# A nanobody meets a bacterial isomerase

A phenylalanine at the end of a helix is the only aromatic residue in the patch we are looking at. Around it lie alanines, glycines, prolines and a few charged side chains, all belonging to our target, 5-carboxymethyl-2-hydroxymuconate isomerase from Alcaligenaceae.

Here is the target: MPVIKAFVSSPLLADAPLAALGAATERACVDLLGAQAAQVQMVVVAAHAVPRGCPVYLEVQFRRNERRGAEVVARFMDVMEGALDACFGAVPRIRCFSEDQDFLHARN

And here is the starting nanobody: QLQLVESGGGLVQAGGSLRLSCTASGSLGGAGWFRQGPGKEREFVAYINSDGSYTYYADSVKGRFTISRDNAKNTLYLQMNSLKSEDTAVYYCAARPLGARYGWVWGKGTRVTVSS

Folding the sequences together gives this model.
Amino acid sequence: MPVIKAFVSSPLLADAPLAALGAATERACVDLLGAQAAQVQMVVVAAHAVPRGCPVYLEVQFRRNERRGAEVVARFMDVMEGALDACFGAVPRIRCFSEDQDFLHARN
Amino acid sequence: QLQLVESGGGLVQAGGSLRLSCTASGSLGGAGWFRQGPGKEREFVAYINSDGSYTYYADSVKGRFTISRDNAKNTLYLQMNSLKSEDTAVYYCAARPLGARYGWVWGKGTRVTVSS
Repeated sequence: MPVIKAFVSSPLLADAPLAALGAATERACVDLLGAQAAQVQMVVVAAHAVPRGCPVYLEVQFRRNERRGAEVVARFMDVMEGALDACFGAVPRIRCFSEDQDFLHARN
Repeated sequence: QLQLVESGGGLVQAGGSLRLSCTASGSLGGAGWFRQGPGKEREFVAYINSDGSYTYYADSVKGRFTISRDNAKNTLYLQMNSLKSEDTAVYYCAARPLGARYGWVWGKGTRVTVSS
């Protein structure tokens, strides 16, 4: 169950194609991470002030498993970089956190 | 300031092909094509990263359109095949200057009309 948070400097959100970003994100999670589409959640958060040099930050959390090794995660980050750049016109900072099953508790 | 000029638009019959070009006044980072159909909001079409190693397409054009770039010529291309009336739009090139982390620069657009 991947959780995807995109923190975006507020001016970049104007007229951004968020529907296309959502579709690309869902496909990447299904095709690369083996997620079920209904369990993919992406939230885009307007940020007031952004650290120097990077107005888009993507944080991704998912459970570790054998399908989600380093090579797959690197490819997932490549896809997400392209999707975010296409959507916001900015190279994002991306951090993926692959969590042990015991450290990621979920409801609903 | 980076300047982008699109060319290659025109009238084409459904099922036909057209190639758009976008020539930049300087080196480009990430780049893409967008379009705005009559009465519609501008929509994403295709994206290519700075070295061309990664491309991305809207679902509506996958398999029919191909984005490419020639960095020696500071030029972006969109090959459009199997055109449909729904592809009728003004097509915009957008790109960042190489080395810039954000800030799309937009061309003025080139009109593509697909007749049935």

Numbering is sequential along each chain and follows no antibody scheme. The structures and binding effects are all model predictions, so experiments might disagree. We compare each variant with the baseline, the best design so far.

## CDR3 and the flank of CDR2

We begin with Y102L/W104N, replacing two aromatics in the binder's CDR3 loop. The starting nanobody has no reliable pose, so we cannot say what they touch. The variant is predicted to bind worse, and offers no settled pose to explain why.

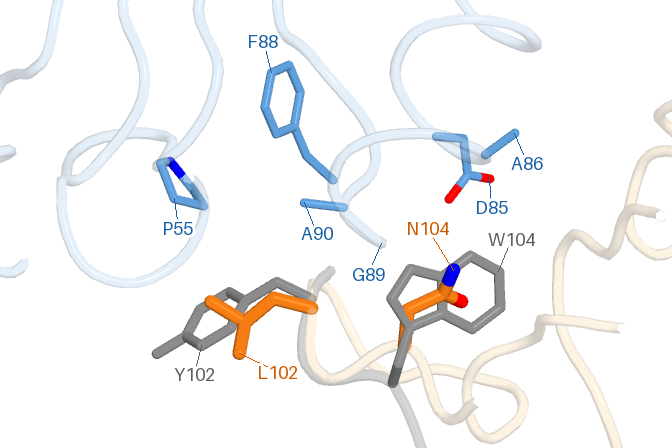
Y102L/W104N near target Pro55, Asp85 and Gly89, with old side chains gray, new ones orange and target residues blue. The close-ups each come from a single predicted structure, whose polar contacts are dashed; a bond that most other predictions lack is treated as absent in the text.

R101M/W104T takes a positive charge and a large ring from the same loop. Predicted binding is weaker. The placement remains uncertain, and we cannot separate the two mutations.

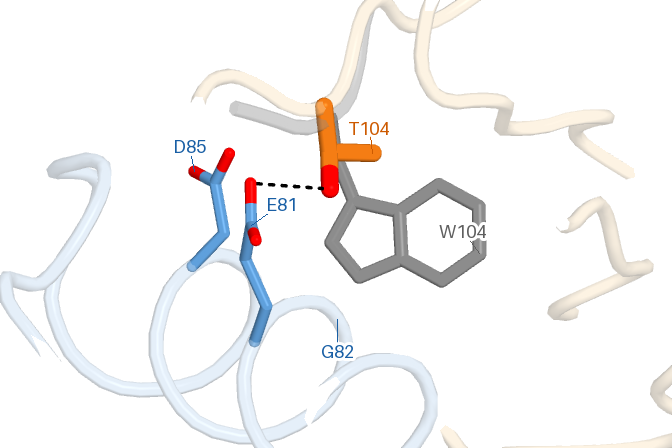
W104T near target Glu81, Gly82 and Asp85, with the old binder laid onto the new pose.

Now a single mutation, Y102V, trades the binder's tyrosine for a small branched side chain. It is predicted to be deleterious. Perhaps the ring matters, though we have no dependable contacts to show it.

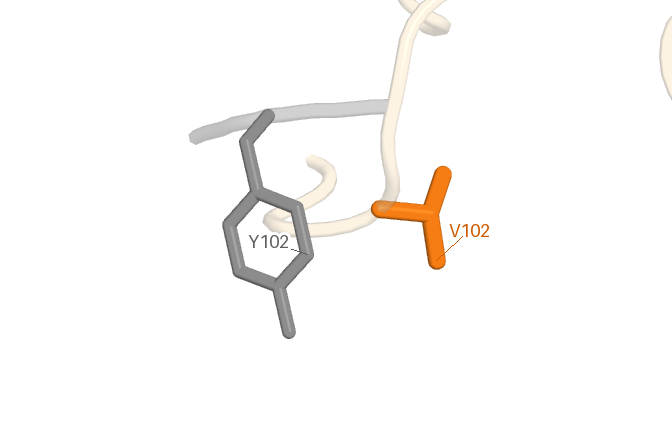
Y102V, with the old binder laid onto the new pose and no target residue close enough to draw.

Y102E puts an acid there instead. The modelled interaction gets weaker, still without a clear pose. Neither a small hydrophobe nor a negative charge seems to stand in for tyrosine.

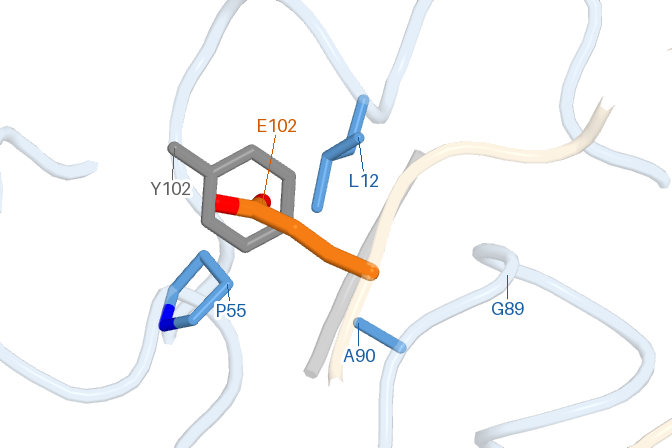
Y102E near target Leu12, Pro55, Gly89 and Ala90.

Y56V/G103L shrinks a tyrosine flanking CDR2 and replaces a CDR3 glycine with leucine. The pair is predicted to be damaging, for reasons the unsettled structure leaves open. The starting design remains our baseline.

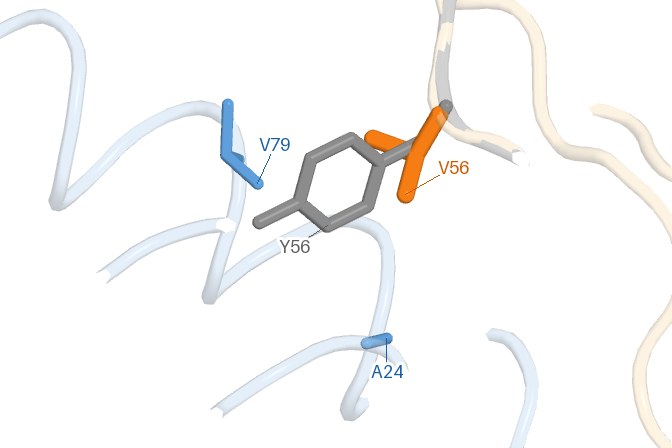
Y56V near target Ala24 and Val79, with the old binder laid onto the new pose.

## The acidic helix and its end

N49R places a long, positive side chain in CDR2, where the binder's Asn49 has no partner we can identify. This is predicted to be beneficial, and becomes the baseline. A defined pose appears, with Arg49 forming a salt bridge to target Asp78 and a hydrogen bond to its backbone. That double grip plausibly anchors the nanobody on the helix.

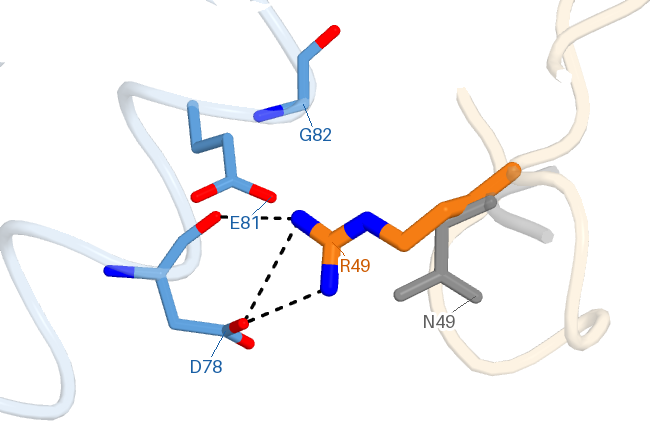
N49R near target Asp78, Glu81 and Gly82.

Next comes Y102N/W104L. In our baseline, binder Tyr102 rests against target Pro55 and Ala90, while binder Trp104 lies on target Gly89 and hydrogen-bonds to its backbone. The variant is predicted to bind worse. The pose becomes uncertain again, perhaps because one or both rings help seat CDR3.

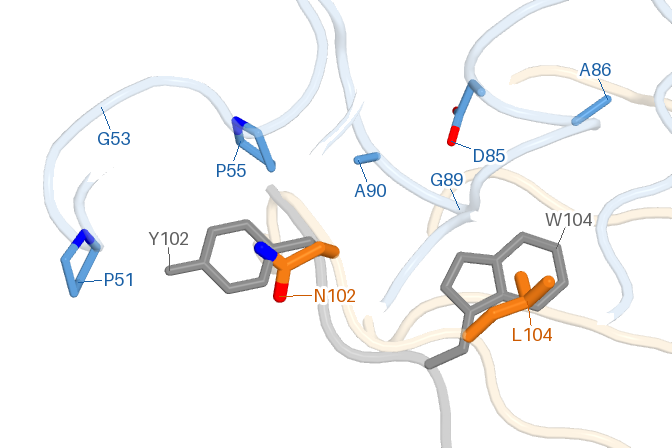
Y102N/W104L near target Pro55, Gly89 and Ala90.

R49G removes the binder side chain that holds target Asp78. Predicted binding is much weaker. The defined pose disappears too, which supports reading Arg49 as an anchor, although glycine may also loosen the loop.

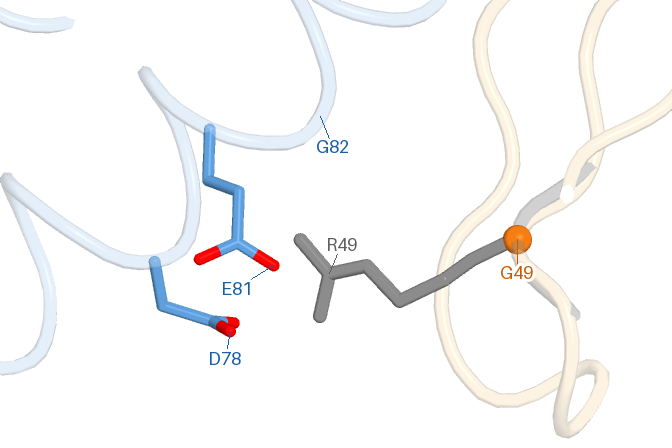
R49G near target Asp78, Glu81 and Gly82, with the variant laid onto the earlier design's pose.

With W104R, the binder's tryptophan on target Gly89 gives way to arginine. The modelled interaction gets much stronger, and we carry this forward alongside N49R. Arg104 hydrogen-bonds to the backbone of target Ala86 and Cys87, and lies against Phe88 and Gly89. A helix exposes carbonyl oxygens at its C-terminal end, and arginine's positive, hydrogen-donating tip probably suits them.

Other contacts shift too. Binder Phe44 gains target Ala20, binder Arg96 gains target Gly89, and binder Tyr56 moves its hydrogen bond from the backbone of target Ala20 to that of Ala24. Binder Tyr54 loses target Ala83, and binder Glu41 no longer sits close to the like charge of target Asp15.

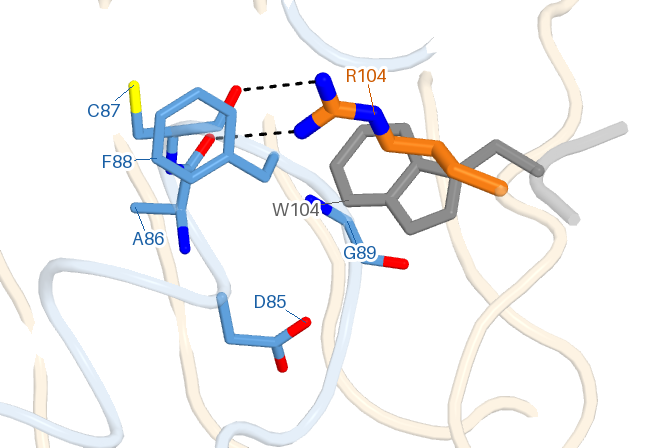
W104R near target Ala86, Cys87, Phe88 and Gly89.

## The helix faces

R96N/R101N changes two CDR3 arginines. Arg96 forms a salt bridge with target Asp85 and touches Gly89, while Arg101 hydrogen-bonds to the backbone of target Gly53 and pairs, main chain to main chain, with Val91. Together the mutations are predicted to be deleterious.

Binder Asn96 hydrogen-bonds to Asp85 and the Gly89 backbone, and binder Asn101 rests on Val91 and keeps that bond, but loses Gly53. Binder Arg104 swaps the backbone of target Cys87 for that of Asp85. Losing the salt bridge may be the cost, but this pair cannot establish that.

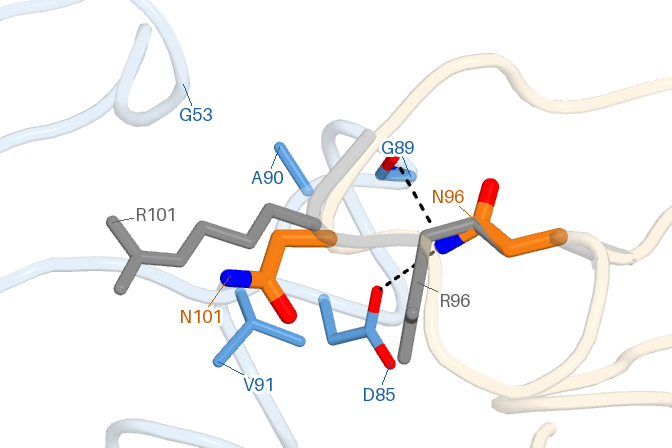
R96N/R101N near target Gly53, Asp85, Gly89 and Val91.

Y56N replaces the binder tyrosine that leans on target Ala24, in another helix, and bonds to its backbone. The mutation is predicted to be neutral, and the baseline stays. Asn56 only grazes Ala24, so the ring and its hydrogen bond apparently add little overall.

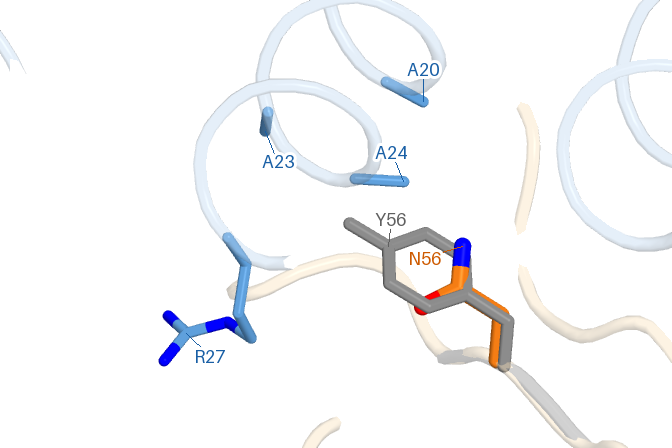
Y56N near target Ala20, Ala23, Ala24 and Arg27.

What about Y47K? Binder Tyr47, at the start of CDR2, covers target Gly82, Asp85 and Ala86, and hydrogen-bonds to Asp85. The variant is predicted to bind far worse.

Lys47 makes a salt bridge with Asp85 and still touches Gly82, but loses Ala86. Binder Phe44 leaves target Pro17 and Ala20, and binder Arg49 loses its bond to the Asp78 backbone, although binder Tyr54 gains bonds to the backbone of target Asp78 and Val79. Glycine and alanine leave a flat stretch of helix that probably suits a broad ring, and a new charge pair does not seem to compensate.

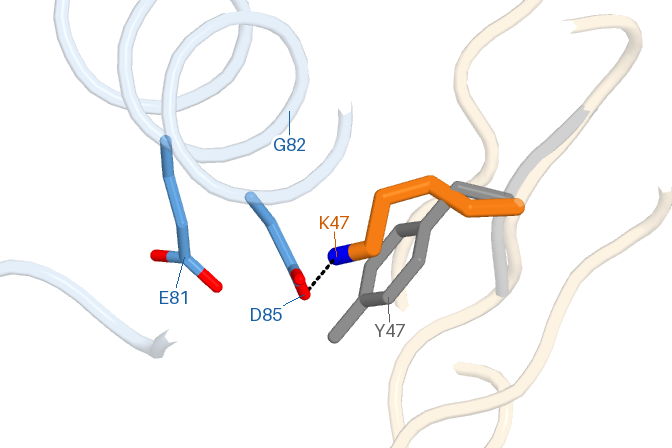
Y47K near target Glu81, Gly82 and Asp85, with the old binder laid onto the new pose.

Y47R/Y54D replaces that same ring along with binder Tyr54, which lies over target Val79 and Gly82. This is predicted to be severely damaging. No reliable pose remains. Lost packing could explain it, as could an acid placed near an acidic helix.

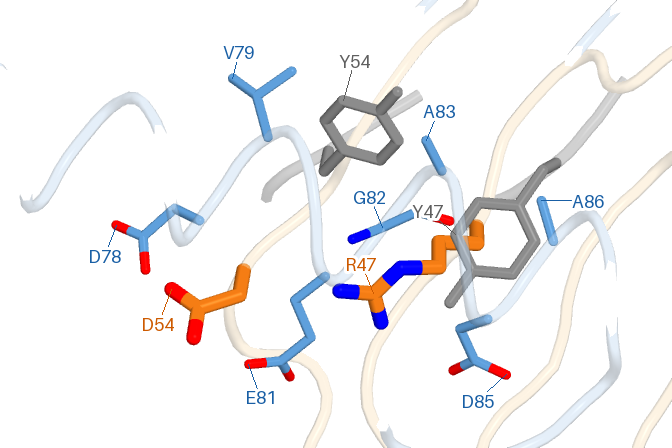
Y47R/Y54D near target Asp78, Val79, Gly82 and Asp85.

## The helix end and neighbouring loops

R104L puts leucine where the binder's arginine bonds to target Ala86 and Cys87 and touches Phe88 and Gly89. The modelled interaction gets much weaker. Leu104 keeps only Gly89, while binder Tyr54 gains a bond to the backbone of target Val79. Leucine's side chain has no charge and donates no hydrogen bonds, so it presumably cannot satisfy the helix end.

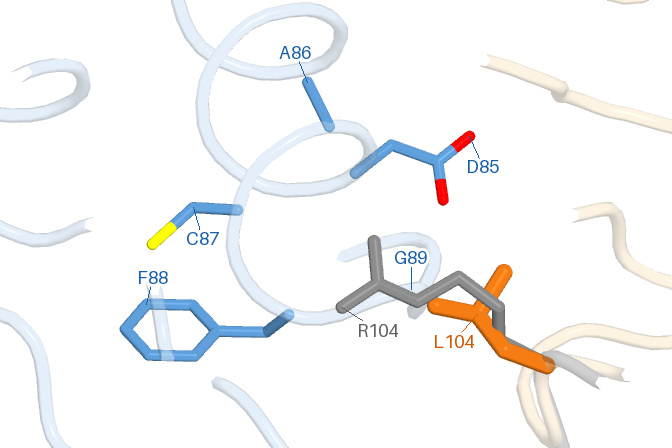
R104L near target Ala86, Cys87, Phe88 and Gly89.

Y54A/Y102E removes two binder rings, the first from target Val79 and Gly82, the second from target Gly53, Pro55 and Ala90. Predicted binding is far weaker. Ala54 makes no lasting contact, Glu102 keeps Pro55 and Ala90 but loses Gly53, and binder Tyr56 moves from target Ala24 to Val79 and Gly82. Both mutations reduce the cover over nonpolar surface, and either could be responsible.

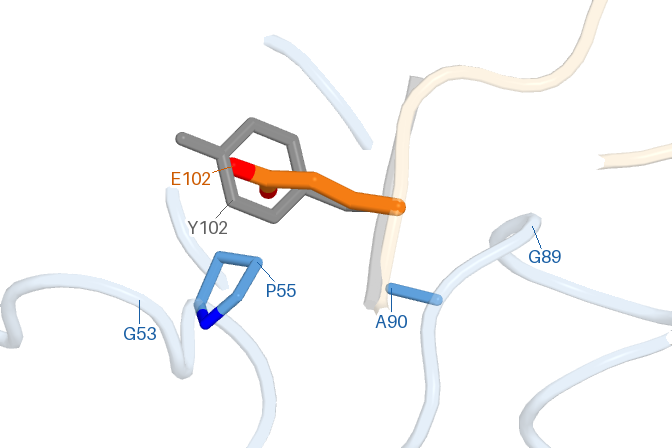
Y102E near target Gly53, Pro55, Gly89 and Ala90.

R101V changes only the binder arginine that bonds to target Gly53 and Val91. It is predicted to be tolerated, with essentially no change, so the baseline keeps arginine. Val101 loses Gly53 but preserves the main-chain bond to Val91, suggesting that the side chain matters little. That points toward R96N as the costlier half of R96N/R101N, without proving it.

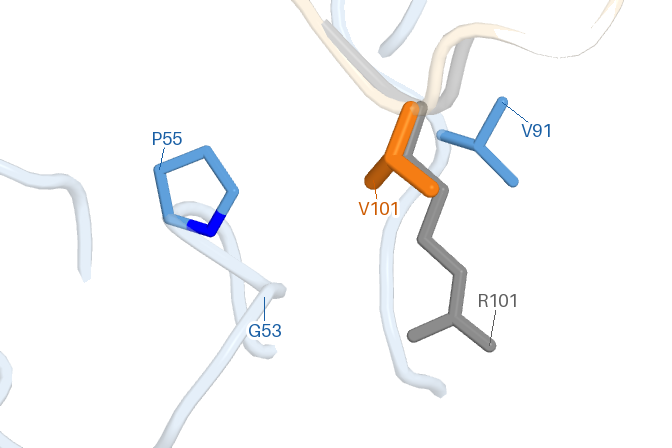
R101V near target Gly53, Pro55 and Val91.

## The alanine-rich helix

Y56L/P97A replaces the binder tyrosine on target Ala24 and a CDR3 proline that has no consistent target contact. The combination is predicted to be advantageous, and becomes the baseline. Leu56 sits against Ala24 without the hydrogen bond, Ala97 still finds no steady partner, and binder Tyr54 regains target Ala83. Leucine may fit this nonpolar surface better, or alanine may relax CDR3, so neither gets sole credit.

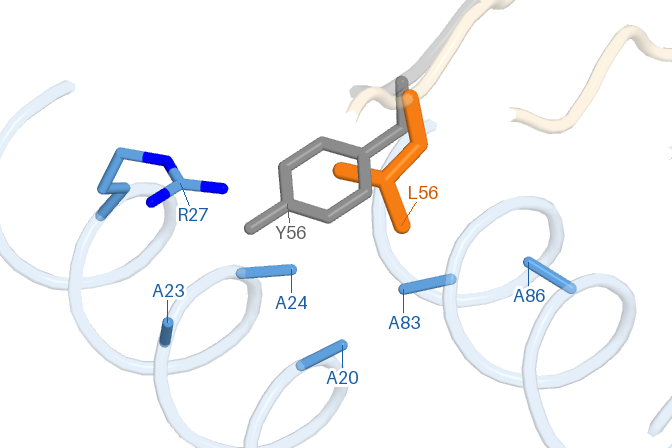
Y56L near target Ala20, Ala24, Arg27 and Ala83.

## The whole interface

The best design carries N49R/Y56L/P97A/W104R. It has a confidently modelled interface and is predicted to bind far better than the start.

Here is its sequence: QLQLVESGGGLVQAGGSLRLSCTASGSLGGAGWFRQGPGKEREFVAYIRSDGSYTLYADSVKGRFTISRDNAKNTLYLQMNSLKSEDTAVYYCAARALGARYGRVWGKGTRVTVSS

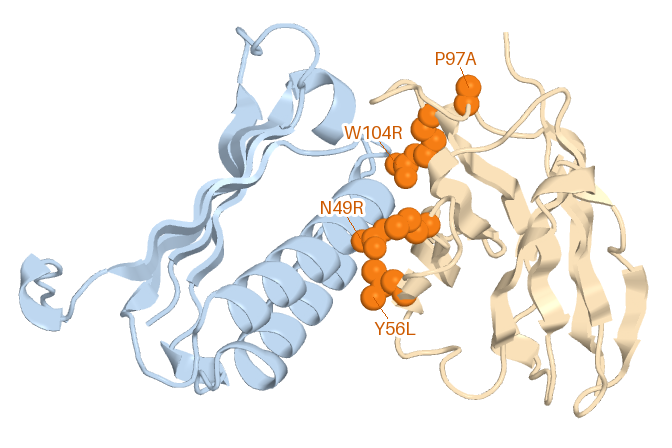
The final complex, with the target pale blue, the binder pale orange and side chains that differ from the start as orange spheres.

So what does this target want? The predictions favor two binder arginines on its acidic helix: Arg49 pairing with target Asp78, and Arg104 bonding to the backbone at the helix end. Between them, they favor binder Tyr47 over target Gly82, Asp85 and Ala86. Binder Tyr54 on the helix and Arg96 against Asp85 also look worth keeping, though that evidence comes from paired mutations.

At the edges, the predictions favor binder Tyr102 against target Pro55 and Ala90, and binder Leu56 together with Ala97. Binder position 101 seems to contribute mainly its backbone. They argue against stripping the side chain from position 49, putting leucine at 104, or trading the rings at 47 and 102 for charges, even when a salt bridge is on offer.